Mutating a nanobody against ribonuclease VapC

Target, a bacterial ribonuclease VapC: MIYLDTSVALAHLLAEDRMPPEALWRESLTSSRLLEYEIWTRIHARRLARSHGDEVRALLARVALVELAPPVLARALEPFPRPVRTLDALHLAAIEFLRGRGQRVELASYDERLIAAARDLRIPLRDL

Starting nanobody, numbered sequentially along the chain: EVQLVESGGGLVQAGGSLRLSCVASGINLGGNQVAWYRQPPGNERDWVATIIPFVENYADSVKGRFTVSRDNAKNTLYLQMNSLEPEDTATYYCWDMKYDIWGQGTLVTVSS

Structure prediction before any mutation:
Amino acid sequence: MIYLDTSVALAHLLAEDRMPPEALWRESLTSSRLLEYEIWTRIHARRLARSHGDEVRALLARVALVELAPPVLARALEPFPRPVRTLDALHLAAIEFLRGRGQRVELASYDERLIAAARDLRIPLRDL
Amino acid sequence: EVQLVESGGGLVQAGGSLRLSCVASGINLGGNQVAWYRQPPGNERDWVATIIPFVENYADSVKGRFTVSRDNAKNTLYLQMNSLEPEDTATYYCWDMKYDIWGQGTLVTVSS
Repeated sequence: MIYLDTSVALAHLLAEDRMPPEALWRESLTSSRLLEYEIWTRIHARRLARSHGDEVRALLARVALVELAPPVLARALEPFPRPVRTLDALHLAAIEFLRGRGQRVELASYDERLIAAARDLRIPLRDL
Repeated sequence: EVQLVESGGGLVQAGGSLRLSCVASGINLGGNQVAWYRQPPGNERDWVATIIPFVENYADSVKGRFTVSRDNAKNTLYLQMNSLEPEDTATYYCWDMKYDIWGQGTLVTVSS
């Protein structure tokens, strides 16, 4: 199962220089409600809802979203091996929630700070 | 009021088949991840299979023998288990990711 970070989703949706492999989109994709929030916040800030809104909805429909509910928020309140940004803590907490339920989860991200924090937690990384 | 209820467990001979059901009430199984887990006697609960939109995923030990499916109209998750082995003996649980809830389990016993 691949946990999809916002950096990878936006690279695909906005056709950025760092395009993820096409094979990624055929994998079992998971993320959290934070992905949905971050994508739409960026889309609205750039006034792209009309041109990209259908593609955003199609992408999100393919991703199983972990709720930002008490089990996830509780983990985000505990220490990480390194200082993390607020939103990175929520992504890592969602990954750890799934791993705590015995699921094998790999992180797909272009964000070097999130990647470094995931390595400290021994979260496998998907090559992109 | 919110419940997942597994059924379809029982005693089966090695090489046999069973179909497990998990019926949800008070919640809707559609839209997110639902999964099957199993707990062998005296062991920890292990992941078996997951269904998400458009994709199914399986533990290596059951791949090719087990099939997970979902009927949204019946609010029911299924596990078709074929070519059963004694090592498949366990209590089987369904899990809903959205609400983080478990069923009570259904026992599967595979005899040699």

All structures and binding effects here were computed, not measured, and may be mistaken.

Trial 1. Once Q33R was introduced, the predicted interaction with the target weakened sharply relative to the parent, meaning the best design so far. In CDR1, the binder's Q33 had hydrogen-bonded to target Q103, but the variant could not be placed on the target reliably. Arginine is longer than glutamine and positively charged, so it may have been hard to accommodate. The starting design remained the parent.

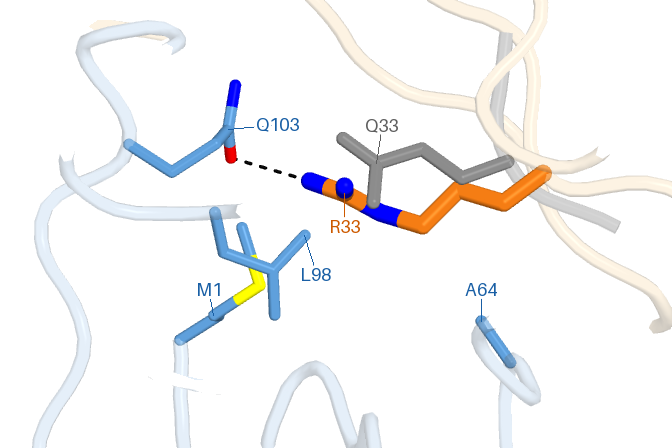
Q33R with target M1, A64, L98 and Q103, showing the old side chain in gray, the new one in orange and target residues in blue. These views use one predicted model apiece and draw its polar contacts as dashes; the text goes by what most predictions agree on, which may be fewer bonds.

Trial 2. With the parent as the baseline, V55Y/D100L greatly lowered predicted affinity. The binder's V55, in CDR2, had rested against target S28, while its D100, in CDR3, had lain against target F97 and formed a salt bridge with R101. No dependable binding geometry emerged. Leucine cannot form a salt bridge, which offers one explanation, although the larger tyrosine could also have contributed. Neither mutation was kept.

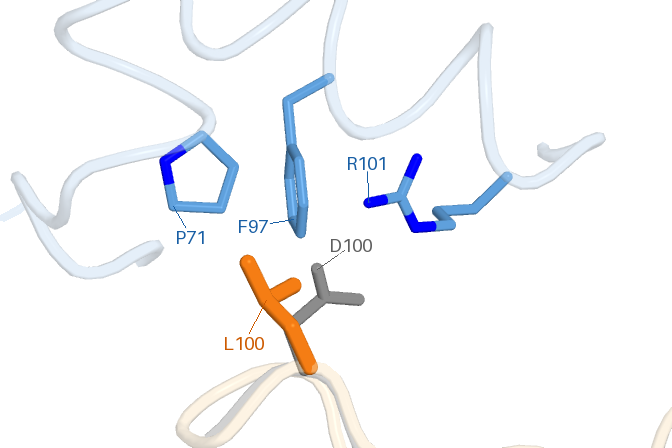
D100L, overlaid on the parent's pose, with target P71, F97 and R101.

Trial 3. Against the target, the F54I/D100Y variant was predicted to perform far worse than the parent, which stayed. Its placement was again uncertain. The binder's F54, in CDR2, had leaned on target R62, and tyrosine at 100 removed the charge that paired with target R101. Loss of that aspartate was the common thread with the previous trial, though neither tested it alone.

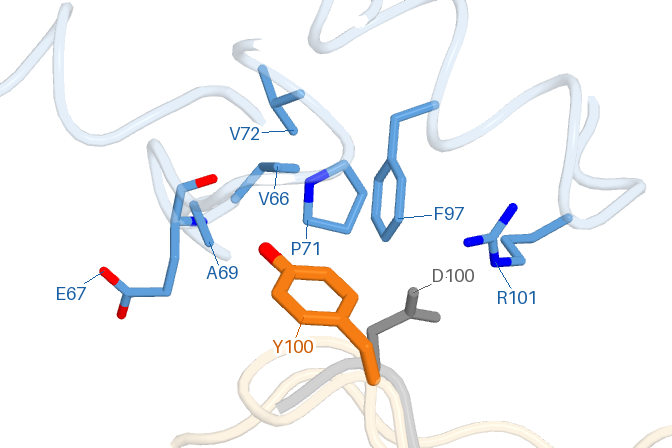
D100Y, overlaid on the parent's pose, with target V66, E67, A69, P71, V72, F97 and R101.

Trial 4. For the binder carrying I52W/V55I, the modelled association was strongly disfavored, and the parent was retained. In CDR2, the binder's I52 had nestled against target S28, L29 and A64, with V55 also touching S28. Enlarging both side chains may have crowded this patch, but the variant had no trustworthy pose in which to check that.

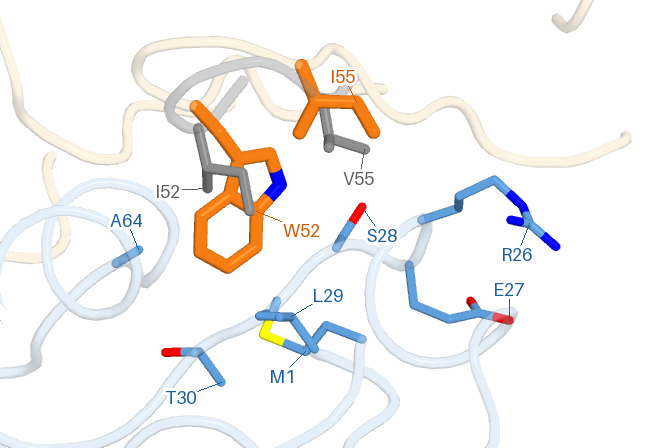
I52W/V55I with target M1, R26, E27, S28, L29, T30 and A64.

Trial 5. M97A came next, and the computed verdict was a loss. The binder's M97, in CDR3, had spread across target strand residues A64, L65 and V66 and helix residue L98. Alanine only grazed target V66, F97 and L98. Elsewhere, binder N57 gained a hydrogen bond to target S28, and binder K98 gained a backbone hydrogen bond and a salt bridge with target E67. These apparently could not replace the lost hydrophobic packing, so methionine stayed.

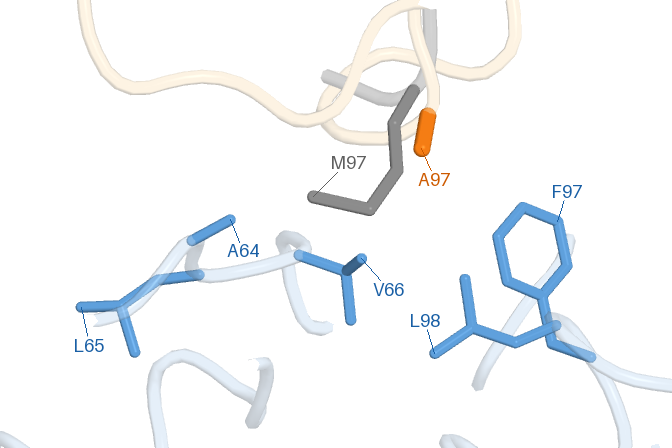
M97A with target A64, L65, V66, F97 and L98.

Trial 6. Once K98R was introduced, the predicted interaction persisted essentially unaltered. Both side chains at this CDR3 position lay against target E67 and close to the like charge of target R33. Swapping one long, positive residue for another seemingly preserved both the favorable and the unfavorable neighbor. The parent kept its lysine.

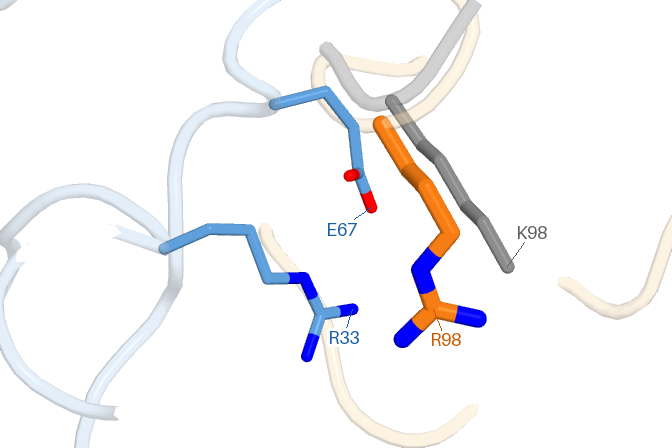
K98R with target R33 and E67.

Trial 7. Compared with the parent, P53E raised predicted affinity. At this CDR2 position, proline and glutamate alike only brushed target A61 and R62. Elsewhere, binder D60 gained a salt bridge with target R104, while binder F54 lost its contact with R62. Replacing a rigid proline may have let the loop settle differently, and a negative charge may suit the nearby arginine, but no direct contact explained the gain. This variant became the parent.

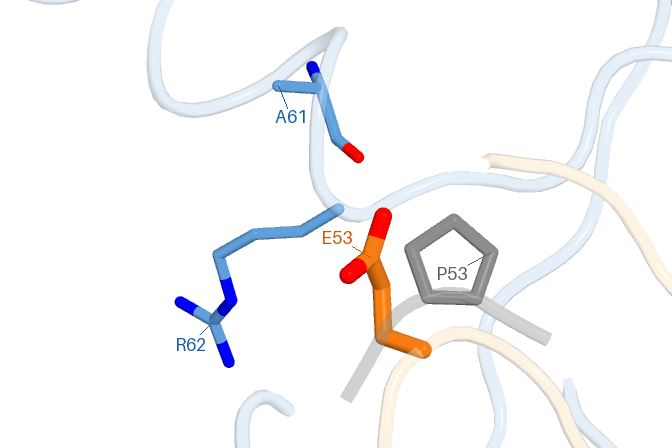
P53E with target A61 and R62.

Trial 8. Against the target, T50D/E53M/E56S was predicted to perform far worse than the parent and was dropped. Within the binder's CDR2, M53 gained packing against target R62, V63 and A64, but D50 lacked threonine's hydrogen bond to target Q103, and S56 lost a faint contact with target S28. Binder Q33 also lost its bond to Q103, and binder I52 and V55 left A64 and S28, respectively. The losses probably outweighed the new packing and a salt bridge from binder K98 to target E67, though no single mutation could be blamed.

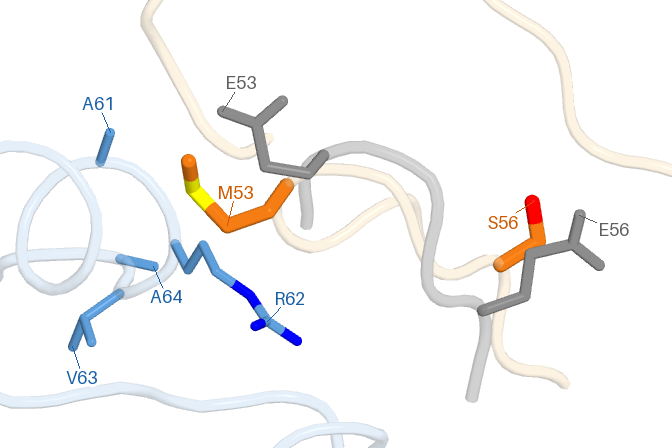
E53M and E56S with target A61, R62, V63 and A64.

Trial 9. For the binder carrying V55H, the modelled association was on par with the parent. Valine had touched only target S28, whereas histidine lay along R26, E27 and S28 and hydrogen-bonded to the backbone of R26. Polar groups give up bonds to water when they pair, which may be why the extra contacts brought no advantage. Valine was retained.

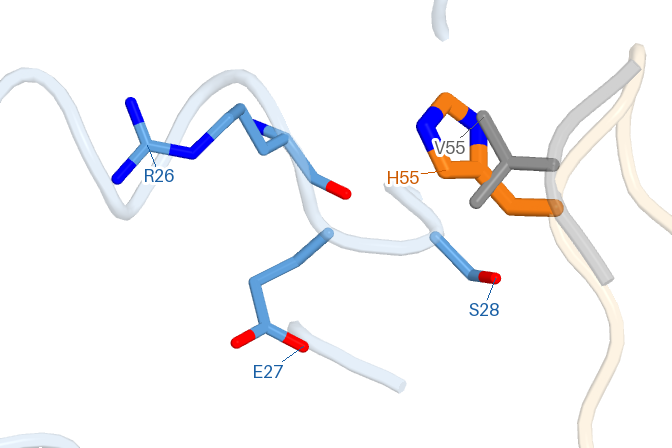
V55H with target R26, E27 and S28.

Trial 10. Q33R was tried on the current parent, and the computed verdict was a large loss. The binder's Q33 had been touching target M1 as well as bonding to Q103, and arginine again left the complex without a reliable pose. The same result in two backgrounds suggested that this site tolerates a long, positive side chain poorly. The parent stayed.

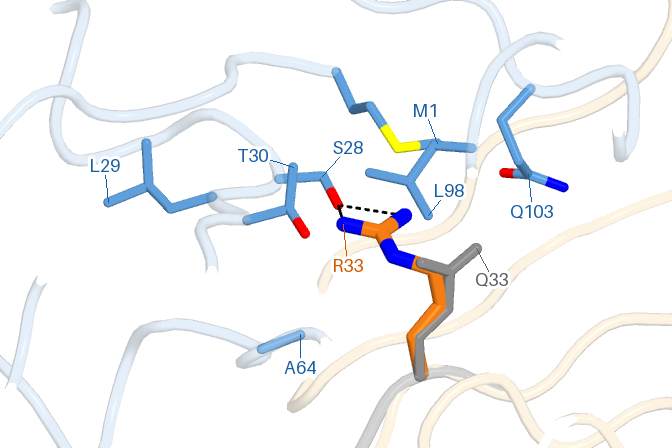
Q33R with target M1, S28, L29, T30, A64, L98 and Q103.

Trial 11. Once N32F was introduced, the predicted interaction weakened. The binder's N32, in CDR1, had just reached target A64, while phenylalanine made no lasting contact. Binder Q33, I52 and E53 gained packing on target A64, M1 and R62, respectively. However, the binder lost its Q33 bond to target Q103, its D60 salt bridge to target R104 and its M97 contact with target L65. The ring seemed to disturb the interface without joining it, and was not kept.

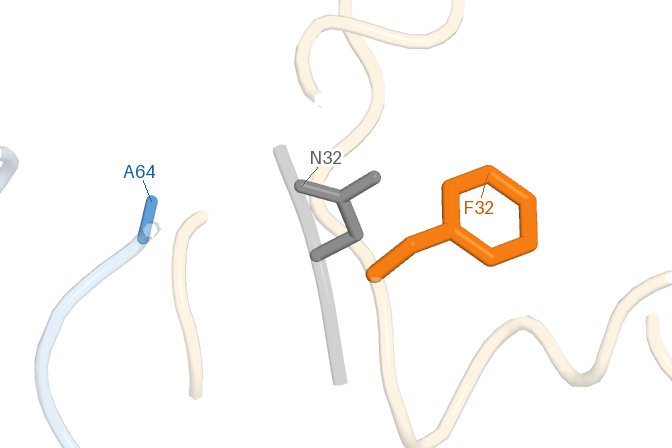
N32F with target A64.

Trial 12. With the parent as the baseline, N28T/N57D raised predicted affinity, and both mutations were carried forward. The binder's position 28, in CDR1, had no steady contact before or after, and position 57, in CDR2, still only skimmed target M1 and S28. The contacts did not explain the gain. Added negative charge might complement the target's arginines, but the two mutations were not tested separately.

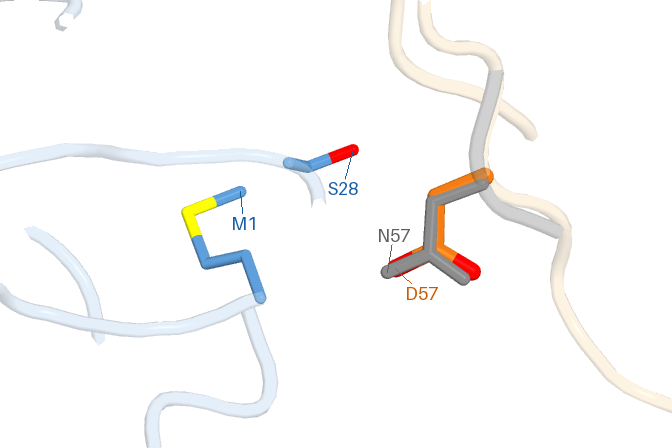
N57D with target M1 and S28.

Trial 13. Against the target, M97A on this new background was predicted to perform worse than the parent, which stayed. The binder again traded packing on target A64, L65, V66 and L98 for glancing contacts. Binder Q33 and W95 picked up contacts with target M1 and Q103, respectively, while binder K63 came near the like-charged target R104. The repeat supported the inference that alanine is too small for this hydrophobic site.

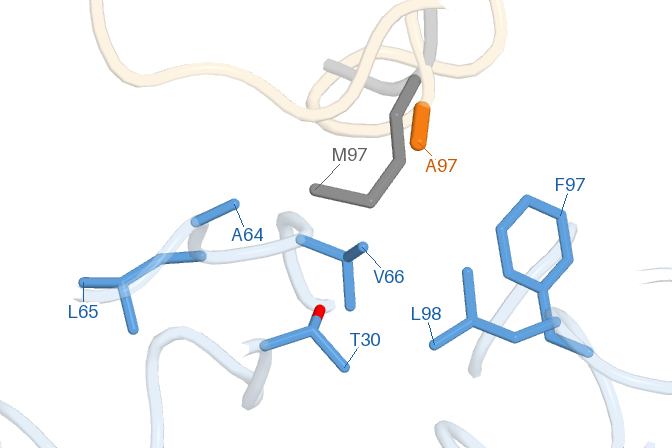
M97A with target T30, A64, L65, V66, F97 and L98.

Trial 14. For the binder carrying Q33L/I52F/F54S, the modelled association was favored over the parent. Binder L33 packed against target A64 in place of glutamine's hydrogen bond to Q103. Binder F52 covered target R62, V63 and A64, where isoleucine had touched S28 and A64. Position 54 had no steady contact either way. Nonpolar packing around the small A64 side chain plausibly helped, though the credit belonged to the set. The glutamine's bond was evidently dispensable, and all three mutations entered the parent.

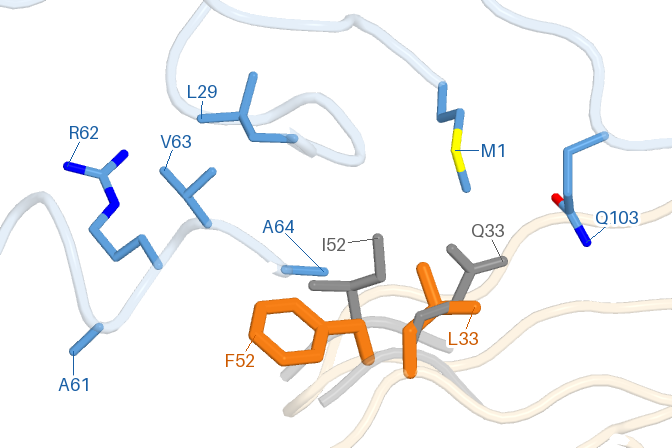
Q33L and I52F with target M1, L29, A61, R62, V63, A64 and Q103.

Trial 15. For M97Y, the computed verdict was a large loss. The binder's tyrosine still lay on target A64, L65 and V66 and added a hydrogen bond to the L65 backbone, but it no longer packed against target L98. Together with the alanine results, this suggested that the site favors a flexible, nonpolar chain able to reach both strand and helix. Methionine stayed.

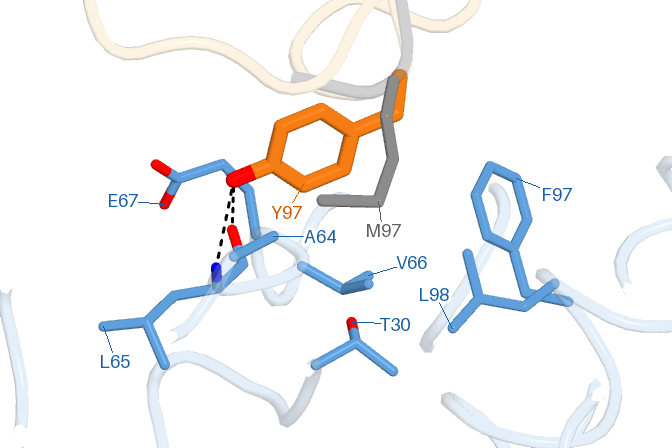
M97Y with target T30, A64, L65, V66, E67, F97 and L98.

Trial 16. Once L33V/F52D/V55I was introduced, the predicted interaction weakened, and the parent was retained. The binder's shorter V33 hardly reached target M1 and A64. Its D52 abandoned target R62, V63 and A64 to hydrogen-bond with S28, while its I55 touched E27 and S28. Binder M97 also lost target L65. Thinner hydrophobic coverage probably outweighed new contacts from binder T50 and W95 to target Q103 and a salt bridge from binder D60 to target R104.

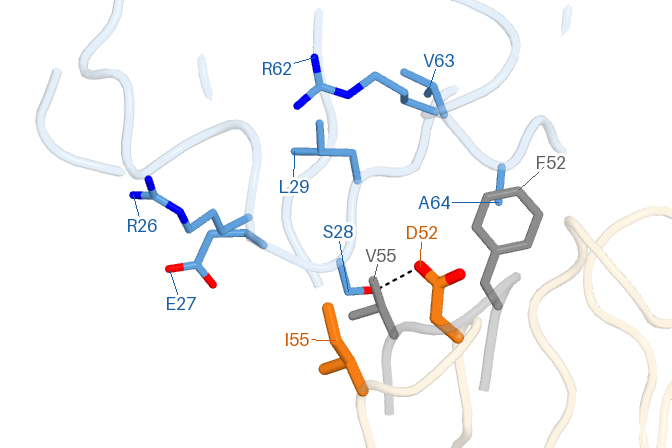
F52D and V55I with target R26, E27, S28, L29, R62, V63 and A64.

Trial 17. Relative to the parent, D100F greatly lowered predicted affinity and was discarded. The binder's new ring touched target E67, A69, V72 and F97, but the salt bridge to R101 was gone, and binder M97 slipped off target L65 and L98. Binder W47 and D60 gained contacts with target G102 and R104, respectively, and binder K98 moved away from target R33, yet these did not compensate. This single mutation supported what trials 2 and 3 had hinted: the aspartate probably anchors CDR3 in a way that bulky, uncharged residues cannot.

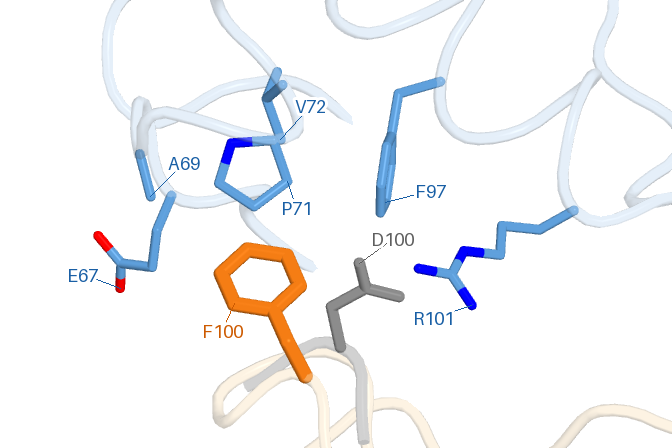
D100F with target E67, A69, P71, V72, F97 and R101.

Trial 18. Against the target, the V55L variant was predicted to perform worse than the parent, which stayed. Leucine rested on target S28 just as valine had, and binder L33 and W95 gained contacts with target M1 and Q103, respectively. The contacts left this loss unexplained, and size alone was an unlikely cause, since histidine had been tolerated in an earlier parent.

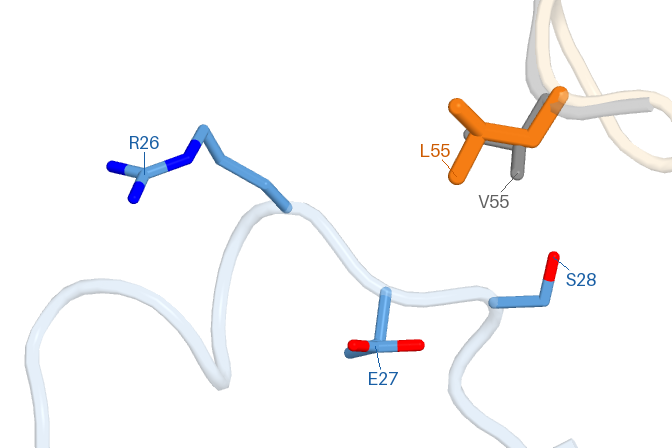
V55L with target R26, E27 and S28.

The best design was the trial 14 variant, carrying N28T/Q33L/I52F/P53E/F54S/N57D. It had a confidently modelled interface and was predicted to bind far better than the start.

Final nanobody: EVQLVESGGGLVQAGGSLRLSCVASGITLGGNLVAWYRQPPGNERDWVATIFESVEDYADSVKGRFTVSRDNAKNTLYLQMNSLEPEDTATYYCWDMKYDIWGQGTLVTVSS

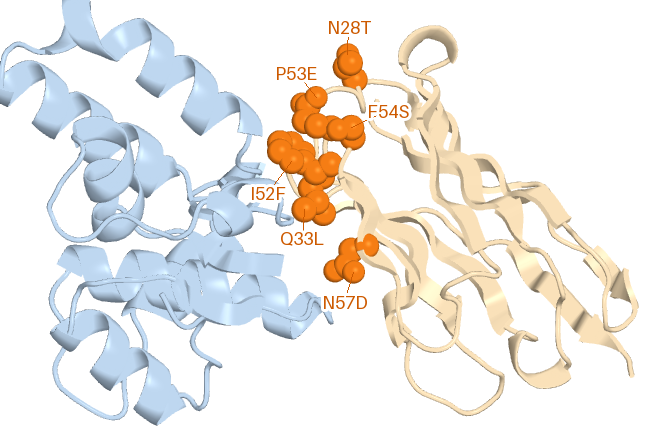
The final complex, with the target in pale blue, the binder in pale orange and side chains that differ from the start as orange spheres.

For this target, the predictions favored hydrophobic coverage of the stretch from R62 to V66. Methionine at binder position 97 spanned the strand and target L98, while leucine at 33 and phenylalanine at 52, adopted together, converged on target A64. Binder W95, never mutated, packed against target F97 and R101.

Around that patch, the favored design met the target's arginines with acidic side chains: binder D100 paired with R101, and in the final model binder D57 paired with R104. Binder Y37 hydrogen-bonded to target Q103 and the R101 backbone, T50 bonded to Q103, and W47 and Y58 contacted R104. Glutamate was preferred to proline at binder position 53, while valine sufficed at 55 and lysine at 98.

The predictions argued against arginine at binder position 33, phenylalanine at 32, leucine at 55, alanine or tyrosine at 97, and bulky, uncharged replacements for D100. Extra contacts did not pay when they came at the cost of the central packing or the salt bridge to target R101.